# Side-chain swaps in an antibody Fv against a DUF1330 domain-containing protein

The target is a DUF1330 domain-containing protein: MKKSKSKVQNMKKGYLIVRINISDTELFKQYPPLSTKAVEKFGGKYLIRGGTFEVVEGKWPAERTTVVEFESFDKAKEFYNSLEYNEAKKVRQESADTDFILIEGY

The starting Fv, numbered sequentially along each chain: VH: QVQLVQSGAEVKKPGASVKVSCKGSGYTFTSSAIHWVRQAPGQRLEWIGEIFPGLDLPRYNQKFKGRVTLTVDISASTAYMELSSLRSEDTAVYYCARGNARIRALDIWGQGTLVTVSS VL: DVVMTQSPLSLPVTPGEPASISCRSSQSLLLGGRNNRLNWYLQKPGQSPQLLIYGASNRFSGVPDRFSGSGSGTDFTLKISRVEAEDVGVYYCMQKLQGIVTFGQGTKVEIK

In silico complex, binder last:
Amino acid sequence: MKKSKSKVQNMKKGYLIVRINISDTELFKQYPPLSTKAVEKFGGKYLIRGGTFEVVEGKWPAERTTVVEFESFDKAKEFYNSLEYNEAKKVRQESADTDFILIEGY
Amino acid sequence: QVQLVQSGAEVKKPGASVKVSCKGSGYTFTSSAIHWVRQAPGQRLEWIGEIFPGLDLPRYNQKFKGRVTLTVDISASTAYMELSSLRSEDTAVYYCARGNARIRALDIWGQGTLVTVSS
Amino acid sequence: DVVMTQSPLSLPVTPGEPASISCRSSQSLLLGGRNNRLNWYLQKPGQSPQLLIYGASNRFSGVPDRFSGSGSGTDFTLKISRVEAEDVGVYYCMQKLQGIVTFGQGTKVEIK
Repeated sequence: MKKSKSKVQNMKKGYLIVRINISDTELFKQYPPLSTKAVEKFGGKYLIRGGTFEVVEGKWPAERTTVVEFESFDKAKEFYNSLEYNEAKKVRQESADTDFILIEGY
Repeated sequence: QVQLVQSGAEVKKPGASVKVSCKGSGYTFTSSAIHWVRQAPGQRLEWIGEIFPGLDLPRYNQKFKGRVTLTVDISASTAYMELSSLRSEDTAVYYCARGNARIRALDIWGQGTLVTVSS
Repeated sequence: DVVMTQSPLSLPVTPGEPASISCRSSQSLLLGGRNNRLNWYLQKPGQSPQLLIYGASNRFSGVPDRFSGSGSGTDFTLKISRVEAEDVGVYYCMQKLQGIVTFGQGTKVEIK
């Protein structure tokens, strides 16, 4: 019997990686509840959220690092561009300097 | 094409209130904070406060101790500054300015509104 | 609040000569070891202020290259390599950290 082509290749995960320096601590307190709600709506999983880190080589000029995993790169892009994240995005942009990337997993 | 257009000059007596409007056009009004800055004749720029449309979170210079209220009307793309219990030293040109979050600077300024407080 | 101190407060210049304006903050404006939260504005006679420099050293769009900013932390400088007549006005430094904005006193640049 010829094998069916119904088996789907495993999708590569999508990630966001964010380096954060807070410029307004009072305003920034509003961000985590909003960002969490948006991340969860799009099926994201926080892998790192402000975890302790050590610079072993080079420079990592960030006070806070966040990593979120999504089921795909496309899902990560949907999250970033969503109306739900847009509210959180505005708060983050007003209260912090960030380097924010979306990257496809291995 | 990005503009902030303010309401016209006002003359007030001490103890009154004034409300200055600032209408934004040519950009998404909710994407940027609106700042208010005044300048008394011959004096430095003095920051009054800021408001971020859609967050209902005004910030104020403590010097004004509850005399100033910042509000927005998002549907009209308009910010308002109300200053109460006016004194002669409140005579100034009042500016609104857009806070550009990408560059962290006030990149667009209104034309200014002269408020004169005299007996 | 962060205090911003400019010097000089009055700067008469001859056209074609350089000018230099200092700004000192009472607290470091260097965020995260990378970004200085210091801006420069020019207010020409009878006009609203206009942005010249953001992030201590970046020229805003349309600003001539004779304007340059430098410095970090607490000490900042605005330079005009060759002053032109249209450069007269009052120059202000500005900071915003923790949602509070403060301006320097202003430096009035005039033609002698």

All structures and binding effects here are computed predictions, so experiments might show something different.

## 1. Heavy T30V

With heavy T30V, predicted binding holds about steady. Heavy T30 hydrogen bonds to target K90 through its backbone, while valine makes no lasting contact, so that bond seems to be worth little. The starting Fv remains the reference, meaning the best design so far, on which each new one is built.

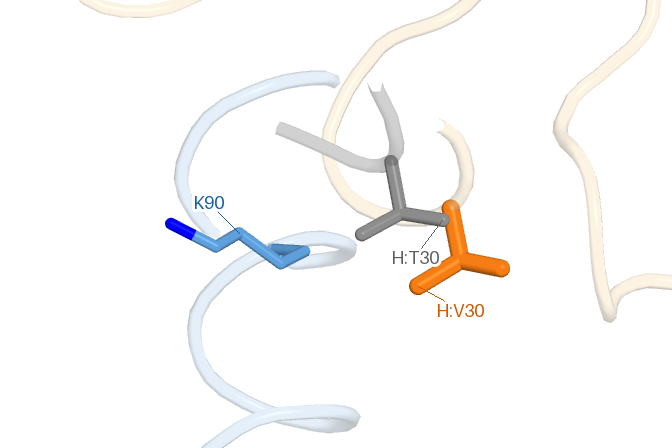
Heavy T30V beside target K90, with the old side chain gray, the new one orange and target residues blue. Throughout, dashed lines are the polar contacts of just the one model drawn; the text counts only contacts that most of the models share.

## 2. Heavy A33M and light R37K

Following heavy A33M and light R37K, the modelled complex shows improved binding. Alanine hardly reaches target E94, whereas the longer methionine packs against it. Light K37 keeps the salt bridge to target D97 but gives up a hydrogen bond to target S23. Elsewhere, heavy S31, R59 and R104 gain contacts with target K90, E26 and S23, respectively.

Filling the space beside target E94 may be what helps, though neither swap is tested alone. Both go into the new reference.

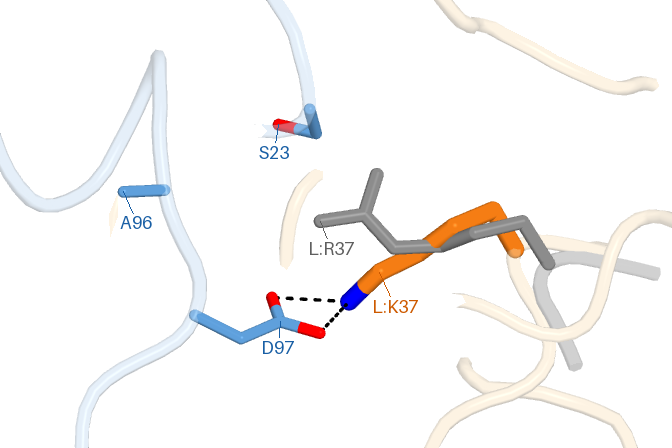
Light R37K with target S23, A96 and D97.

## 3. Heavy N100K, A101S and R104K

The design with heavy N100K, A101S and R104K is predicted to engage the target about as strongly as the reference. Heavy K100 finds no steady partner, and heavy S101 packs on target Q93 and E94 much as alanine does. Heavy K104 keeps the target D97 salt bridge, trading a hydrogen bond to target S23 for one to the backbone of target A96. Similar chemistry seems to do a similar job, and the swaps are not kept.

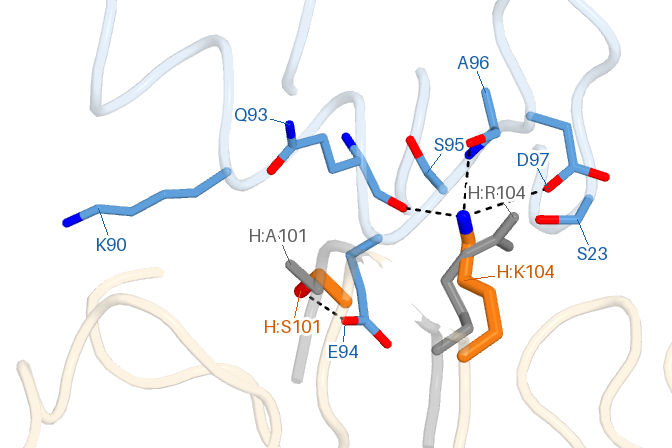
Heavy R104K and A101S near target S23, Q93, E94, A96 and D97.

## 4. Light R34K and K96Q

For light R34K with K96Q, the prediction is strongly unfavorable. In the reference, light R34 rests on target P61 and pairs with target D99, despite the like charge of target R19 nearby. Light K96 pairs with target E94. The swaps shorten one cation and remove the other, which could weaken both salt bridges. However, the variant cannot be placed reliably on the target, so the cause stays open.

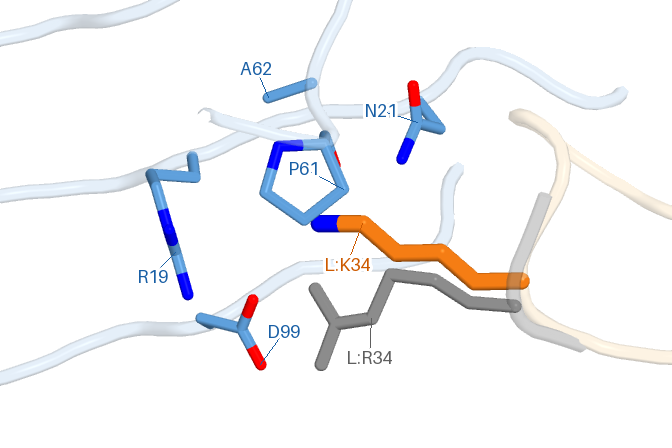
Light R34K, laid onto the reference pose, near target R19, P61 and D99.

## 5. Heavy S31N

The heavy S31N variant is expected to bind about equally well. Asparagine lies against target K90 just as serine does. Heavy L57 loses its packing on target L27, and two salt bridges disappear, heavy R59 to target E26 and light K96 to target E94. These contacts appear dispensable here, and the reference stands.

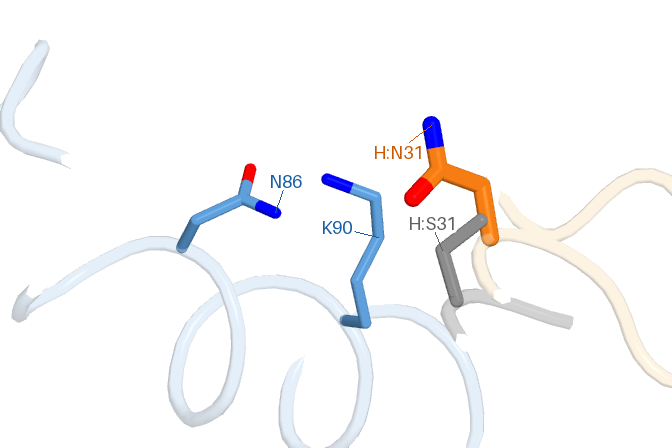
Heavy S31N with target N86 and K90.

## 6. Light L97T

The computed change in binding for light L97T is essentially none. Leucine packs against target S23, and the smaller threonine lets go of it. Heavy A101 gains target K90 and loses target Q93, while light L31 leaves target I22. The leucine apparently contributes little, but with nothing gained it stays.

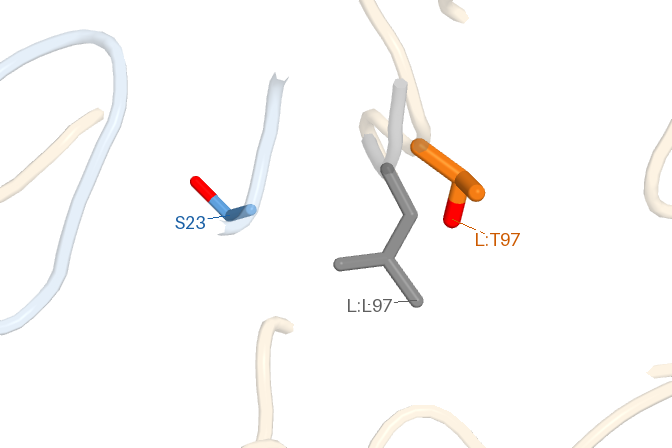
Light L97T beside target S23.

## 7. Heavy F52Y and L55Y, light G99N

With heavy F52Y, heavy L55Y and light G99N, predicted binding deteriorates sharply. In the reference, heavy F52 sits against target K90, V91 and E94, heavy L55 meets target Q30, and the light G99 backbone hydrogen bonds to target D24. Every swap adds bulk and a polar group, which may crowd this largely helical surface. No trustworthy pose emerges to check that idea, and all three are dropped.

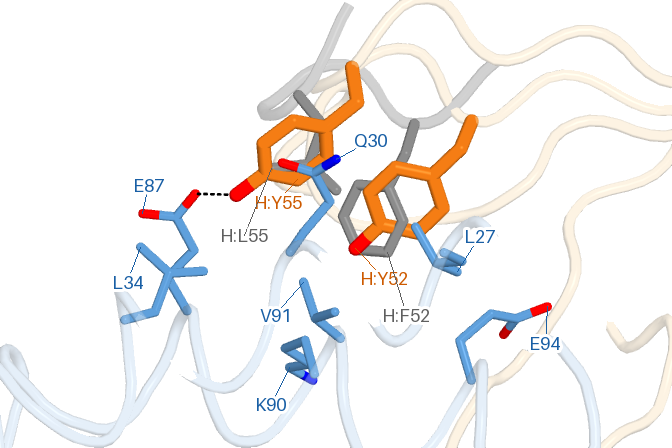
Heavy L55Y and F52Y with target Q30, K90, V91 and E94.

## 8. Heavy R104T

Following heavy R104T, modelled binding is about unchanged. Arginine hydrogen bonds to target S23 and Q93, packs on target E94 and forms a salt bridge with target D97. Threonine holds none of these, and heavy S31, L55 and L57 lose packing too. The contacts don't explain why this costs so little. The reference keeps its arginine.

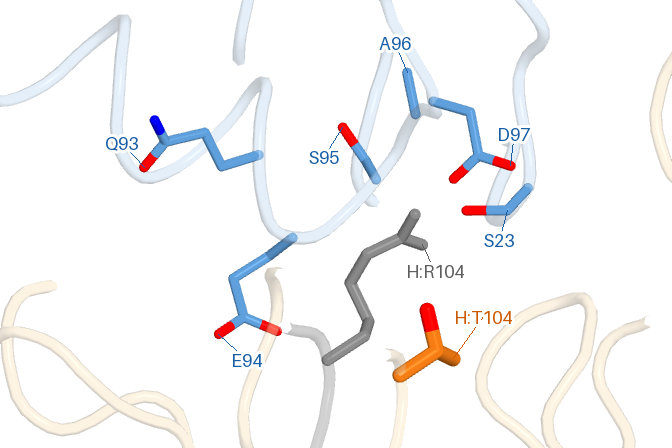
Heavy R104T with target S23, Q93, E94 and D97.

## 9. Heavy S31I

The heavy S31I variant is predicted to engage the target more strongly than the reference. Isoleucine keeps the contact with target K90 and also reaches target E87, one helical turn away. Some neighboring contacts rearrange, and heavy R59 loses its salt bridge to target E26.

Glutamate and lysine have hydrocarbon stems that a nonpolar side chain can cover. That plausibly explains why isoleucine helps where asparagine does not. This becomes the reference.

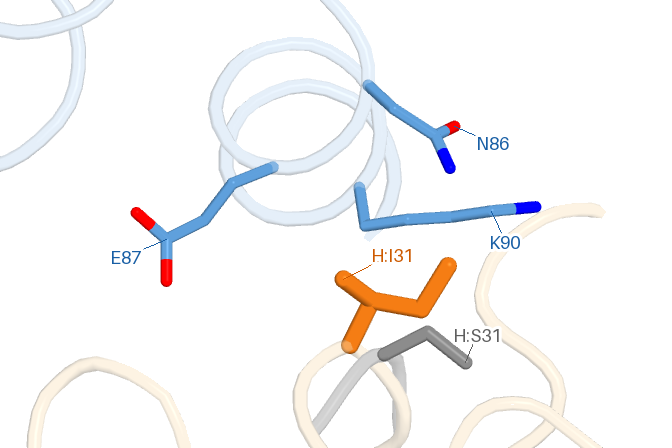
Heavy S31I with target N86, E87 and K90.

## 10. Heavy G54L, R102L and R104K

For heavy G54L, R102L and R104K together, the computed verdict is very unfavorable. In the reference, heavy G54 only grazes target E87, and heavy R102 only grazes target Q93. The variant has no dependable pose. Since heavy K104 is tolerated in design 3, suspicion falls on the leucines, which might disturb loop shape or crowd the target helix.

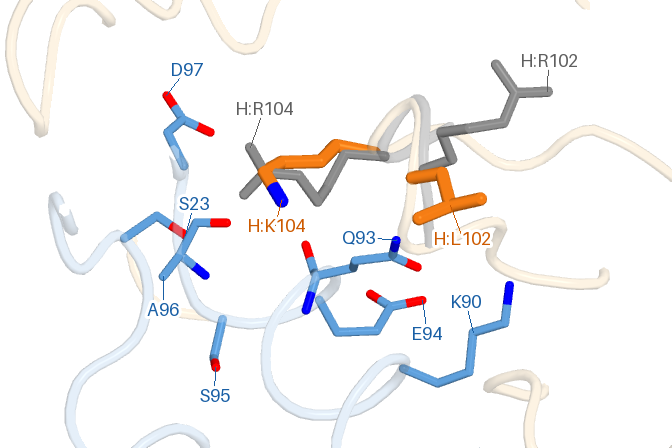
Heavy R104K and R102L, laid onto the reference pose, near target Q93, E94 and D97.

## 11. Heavy M33K and R104Y

The variant with heavy M33K and R104Y is expected to bind far worse. Heavy K33 still packs on target E94 and adds a salt bridge to target D24. Heavy Y104 holds only target S23, giving up target Q93, E94 and D97, and heavy I31 comes off target E87.

Threonine loses the arginine's contacts harmlessly, so their loss alone is a poor explanation. A rigid ring that fits badly, or the cost of burying lysine, seems likelier.

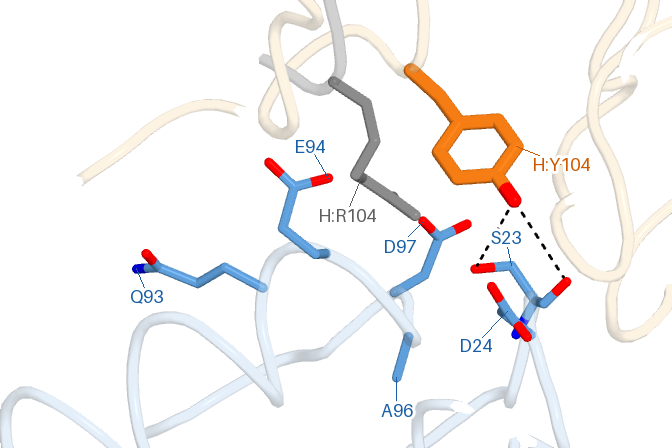
Heavy R104Y with target S23, Q93, E94 and D97.

## 12. Heavy S32H

Heavy S32H brings no real change in predicted binding. Serine has no stable contact, and histidine merely brushes target K90, while light L31 slips off target I22. The position looks peripheral, and the swap is not carried forward.

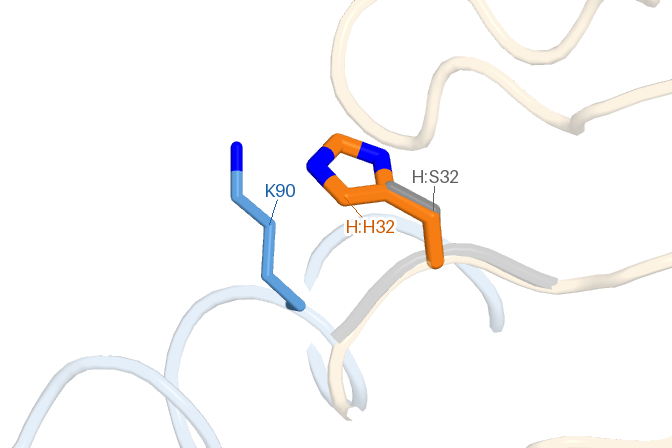
Heavy S32H beside target K90.

## 13. Heavy I31H, L55K and G99N

With heavy I31H, L55K and G99N, computed binding falls below the reference. Heavy H31 keeps target K90 but loses target E87. Heavy K55 exchanges packing on target Q30 for a salt bridge to target E87. Heavy N99 gains a hydrogen bond to target E94, while heavy A101 stops packing on target K90 and E94. Polar groups must shed water to pair up, so the new bonds may not repay the lost packing.

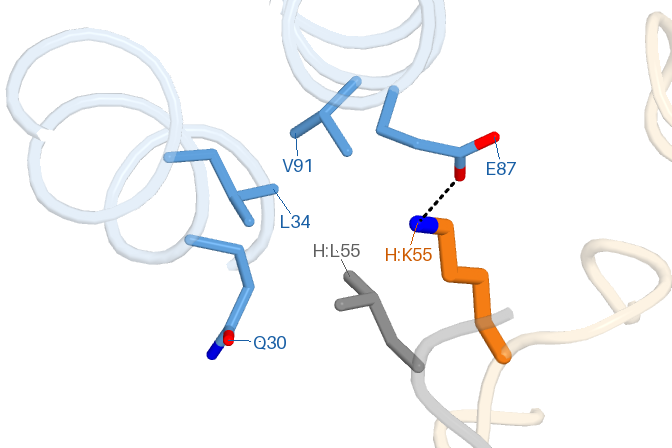
Heavy L55K with target Q30, L34, E87 and V91.

## 14. Light Q98H

After light Q98H, the modelled complex binds about as before. Histidine loses glutamine's contacts with target D24 and T25 but retains the backbone-to-backbone hydrogen bond with target S23, which may matter more than the side chain. The salt bridge from light K96 to target E94 again vanishes without evident cost. The reference stays.

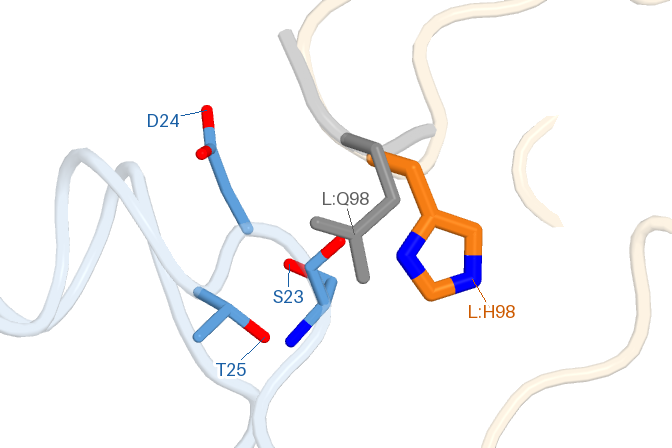
Light Q98H with target S23, D24 and T25.

## 15. Heavy L57K and R104K, light L97V

The design with heavy L57K, heavy R104K and light L97V is predicted to hold the target more tightly than the reference. Heavy K104 keeps the target D97 salt bridge and hydrogen bonds to the backbones of target Q93 and A96, whose carbonyls suit an ammonium group. Heavy K57 retains only slight contact with target Q30, and light V97 has no steady contact.

The contacts offer no clear reason for the gain, especially as heavy K104 makes these same bonds in the neutral design 3. All three swaps enter the reference.

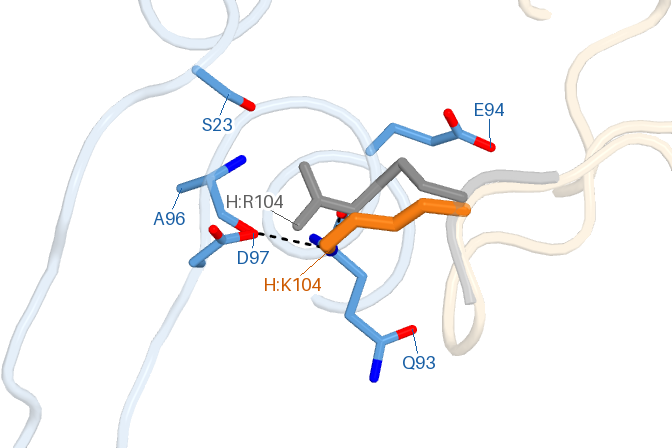
Heavy R104K with target S23, Q93, A96 and D97.

## 16. Heavy K57N and K104Q

For heavy K57N with K104Q, the prediction is unfavorable. Heavy N57 only skims target L27 and Q30. Heavy Q104 preserves both bonds to the target backbone but reduces the target D97 salt bridge to a hydrogen bond, and heavy I31 loses target E87. Removing two positive charges facing an acidic surface may hurt, although design 8 shows that heavy position 104 doesn't always need one.

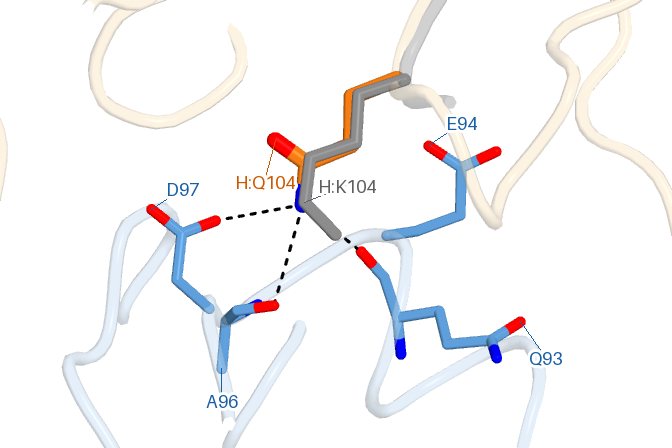
Heavy K104Q with target Q93, E94, A96 and D97.

## 17. Heavy A101G and K104Y, light K37R

The variant with heavy A101G, heavy K104Y and light K37R is expected to bind much worse. Glycine gives up alanine's packing on target K90, Q93 and E94, making just a backbone hydrogen bond to the last. Heavy Y104 contacts target S23 and E94 in place of target Q93, A96 and D97. Light R37 keeps its salt bridge. Tyrosine now features in two large drops, which suggests a poor fit, though it is never isolated.

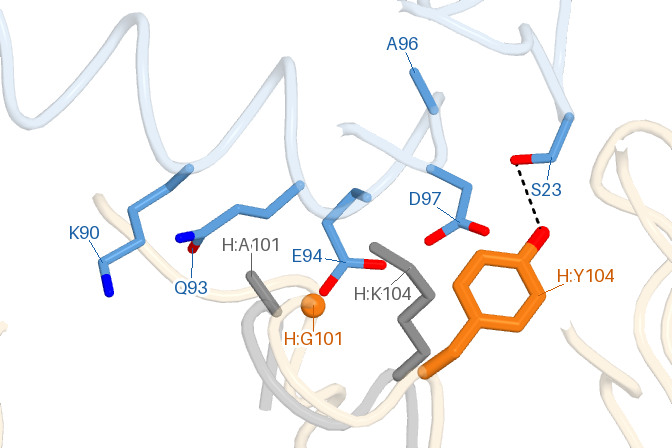
Heavy K104Y and A101G with target S23, K90, Q93, E94 and D97.

## 18. Heavy E50T, light L31I and G32A

The computed effect of heavy E50T, light L31I and light G32A is a decrease in binding. Threonine removes a like charge near target D24, and light A32 gains packing on target N21. However, light I31 barely reaches the target, where leucine lies across target N21, S23 and D97. Heavy I31 also loses both its contacts. The lost packing probably outweighs any relief of repulsion.

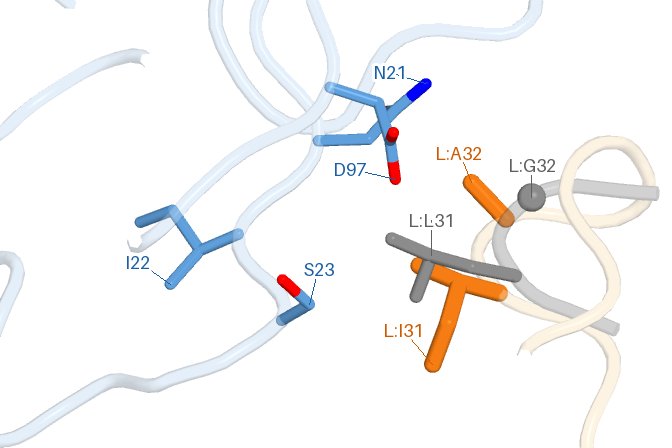
Light L31I and G32A with target N21, I22, S23 and D97.

## The best design and what the target wants

Design 15 is the best overall, with predicted binding far better than the start. It carries heavy S31I, A33M, L57K and R104K, plus light R37K and L97V.

Its sequence: VH: QVQLVQSGAEVKKPGASVKVSCKGSGYTFTISMIHWVRQAPGQRLEWIGEIFPGLDKPRYNQKFKGRVTLTVDISASTAYMELSSLRSEDTAVYYCARGNARIKALDIWGQGTLVTVSS VL: DVVMTQSPLSLPVTPGEPASISCRSSQSLLLGGRNNKLNWYLQKPGQSPQLLIYGASNRFSGVPDRFSGSGSGTDFTLKISRVEAEDVGVYYCMQKVQGIVTFGQGTKVEIK

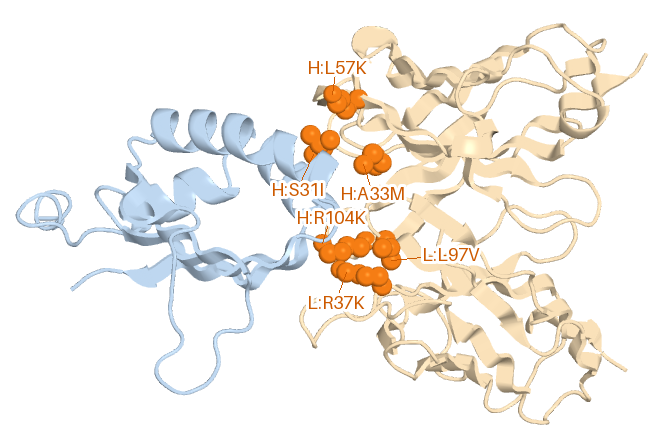
The final complex, with the target pale blue, the binder pale orange and side chains that differ from the start as orange spheres.

The predictions favor nonpolar packing along the target helix from E87 to E94, supplied by heavy I31, M33, F52, L55 and A101. Isoleucine at heavy 31 has the cleanest support, since it helps on its own.

They also favor positive charges opposite the target's acids: heavy K104 and light K37 at target D97, light R34 at target D99, heavy R59 at target D24, and light K96 at target E94. Some of these bridges can go without penalty. Around target S23, the favored design keeps leucine at light 31 and a backbone hydrogen bond from light 98.

The predictions argue against tyrosine at heavy 104, enlarging heavy 52 and 55 along with light 99, leucines at heavy 54 and 102, and combining light R34K with K96Q. Each warning comes from grouped swaps, so individual blame is uncertain. More broadly, designs that give up the packing of heavy I31 on target E87 fare worse in the predictions, even when they gain a salt bridge.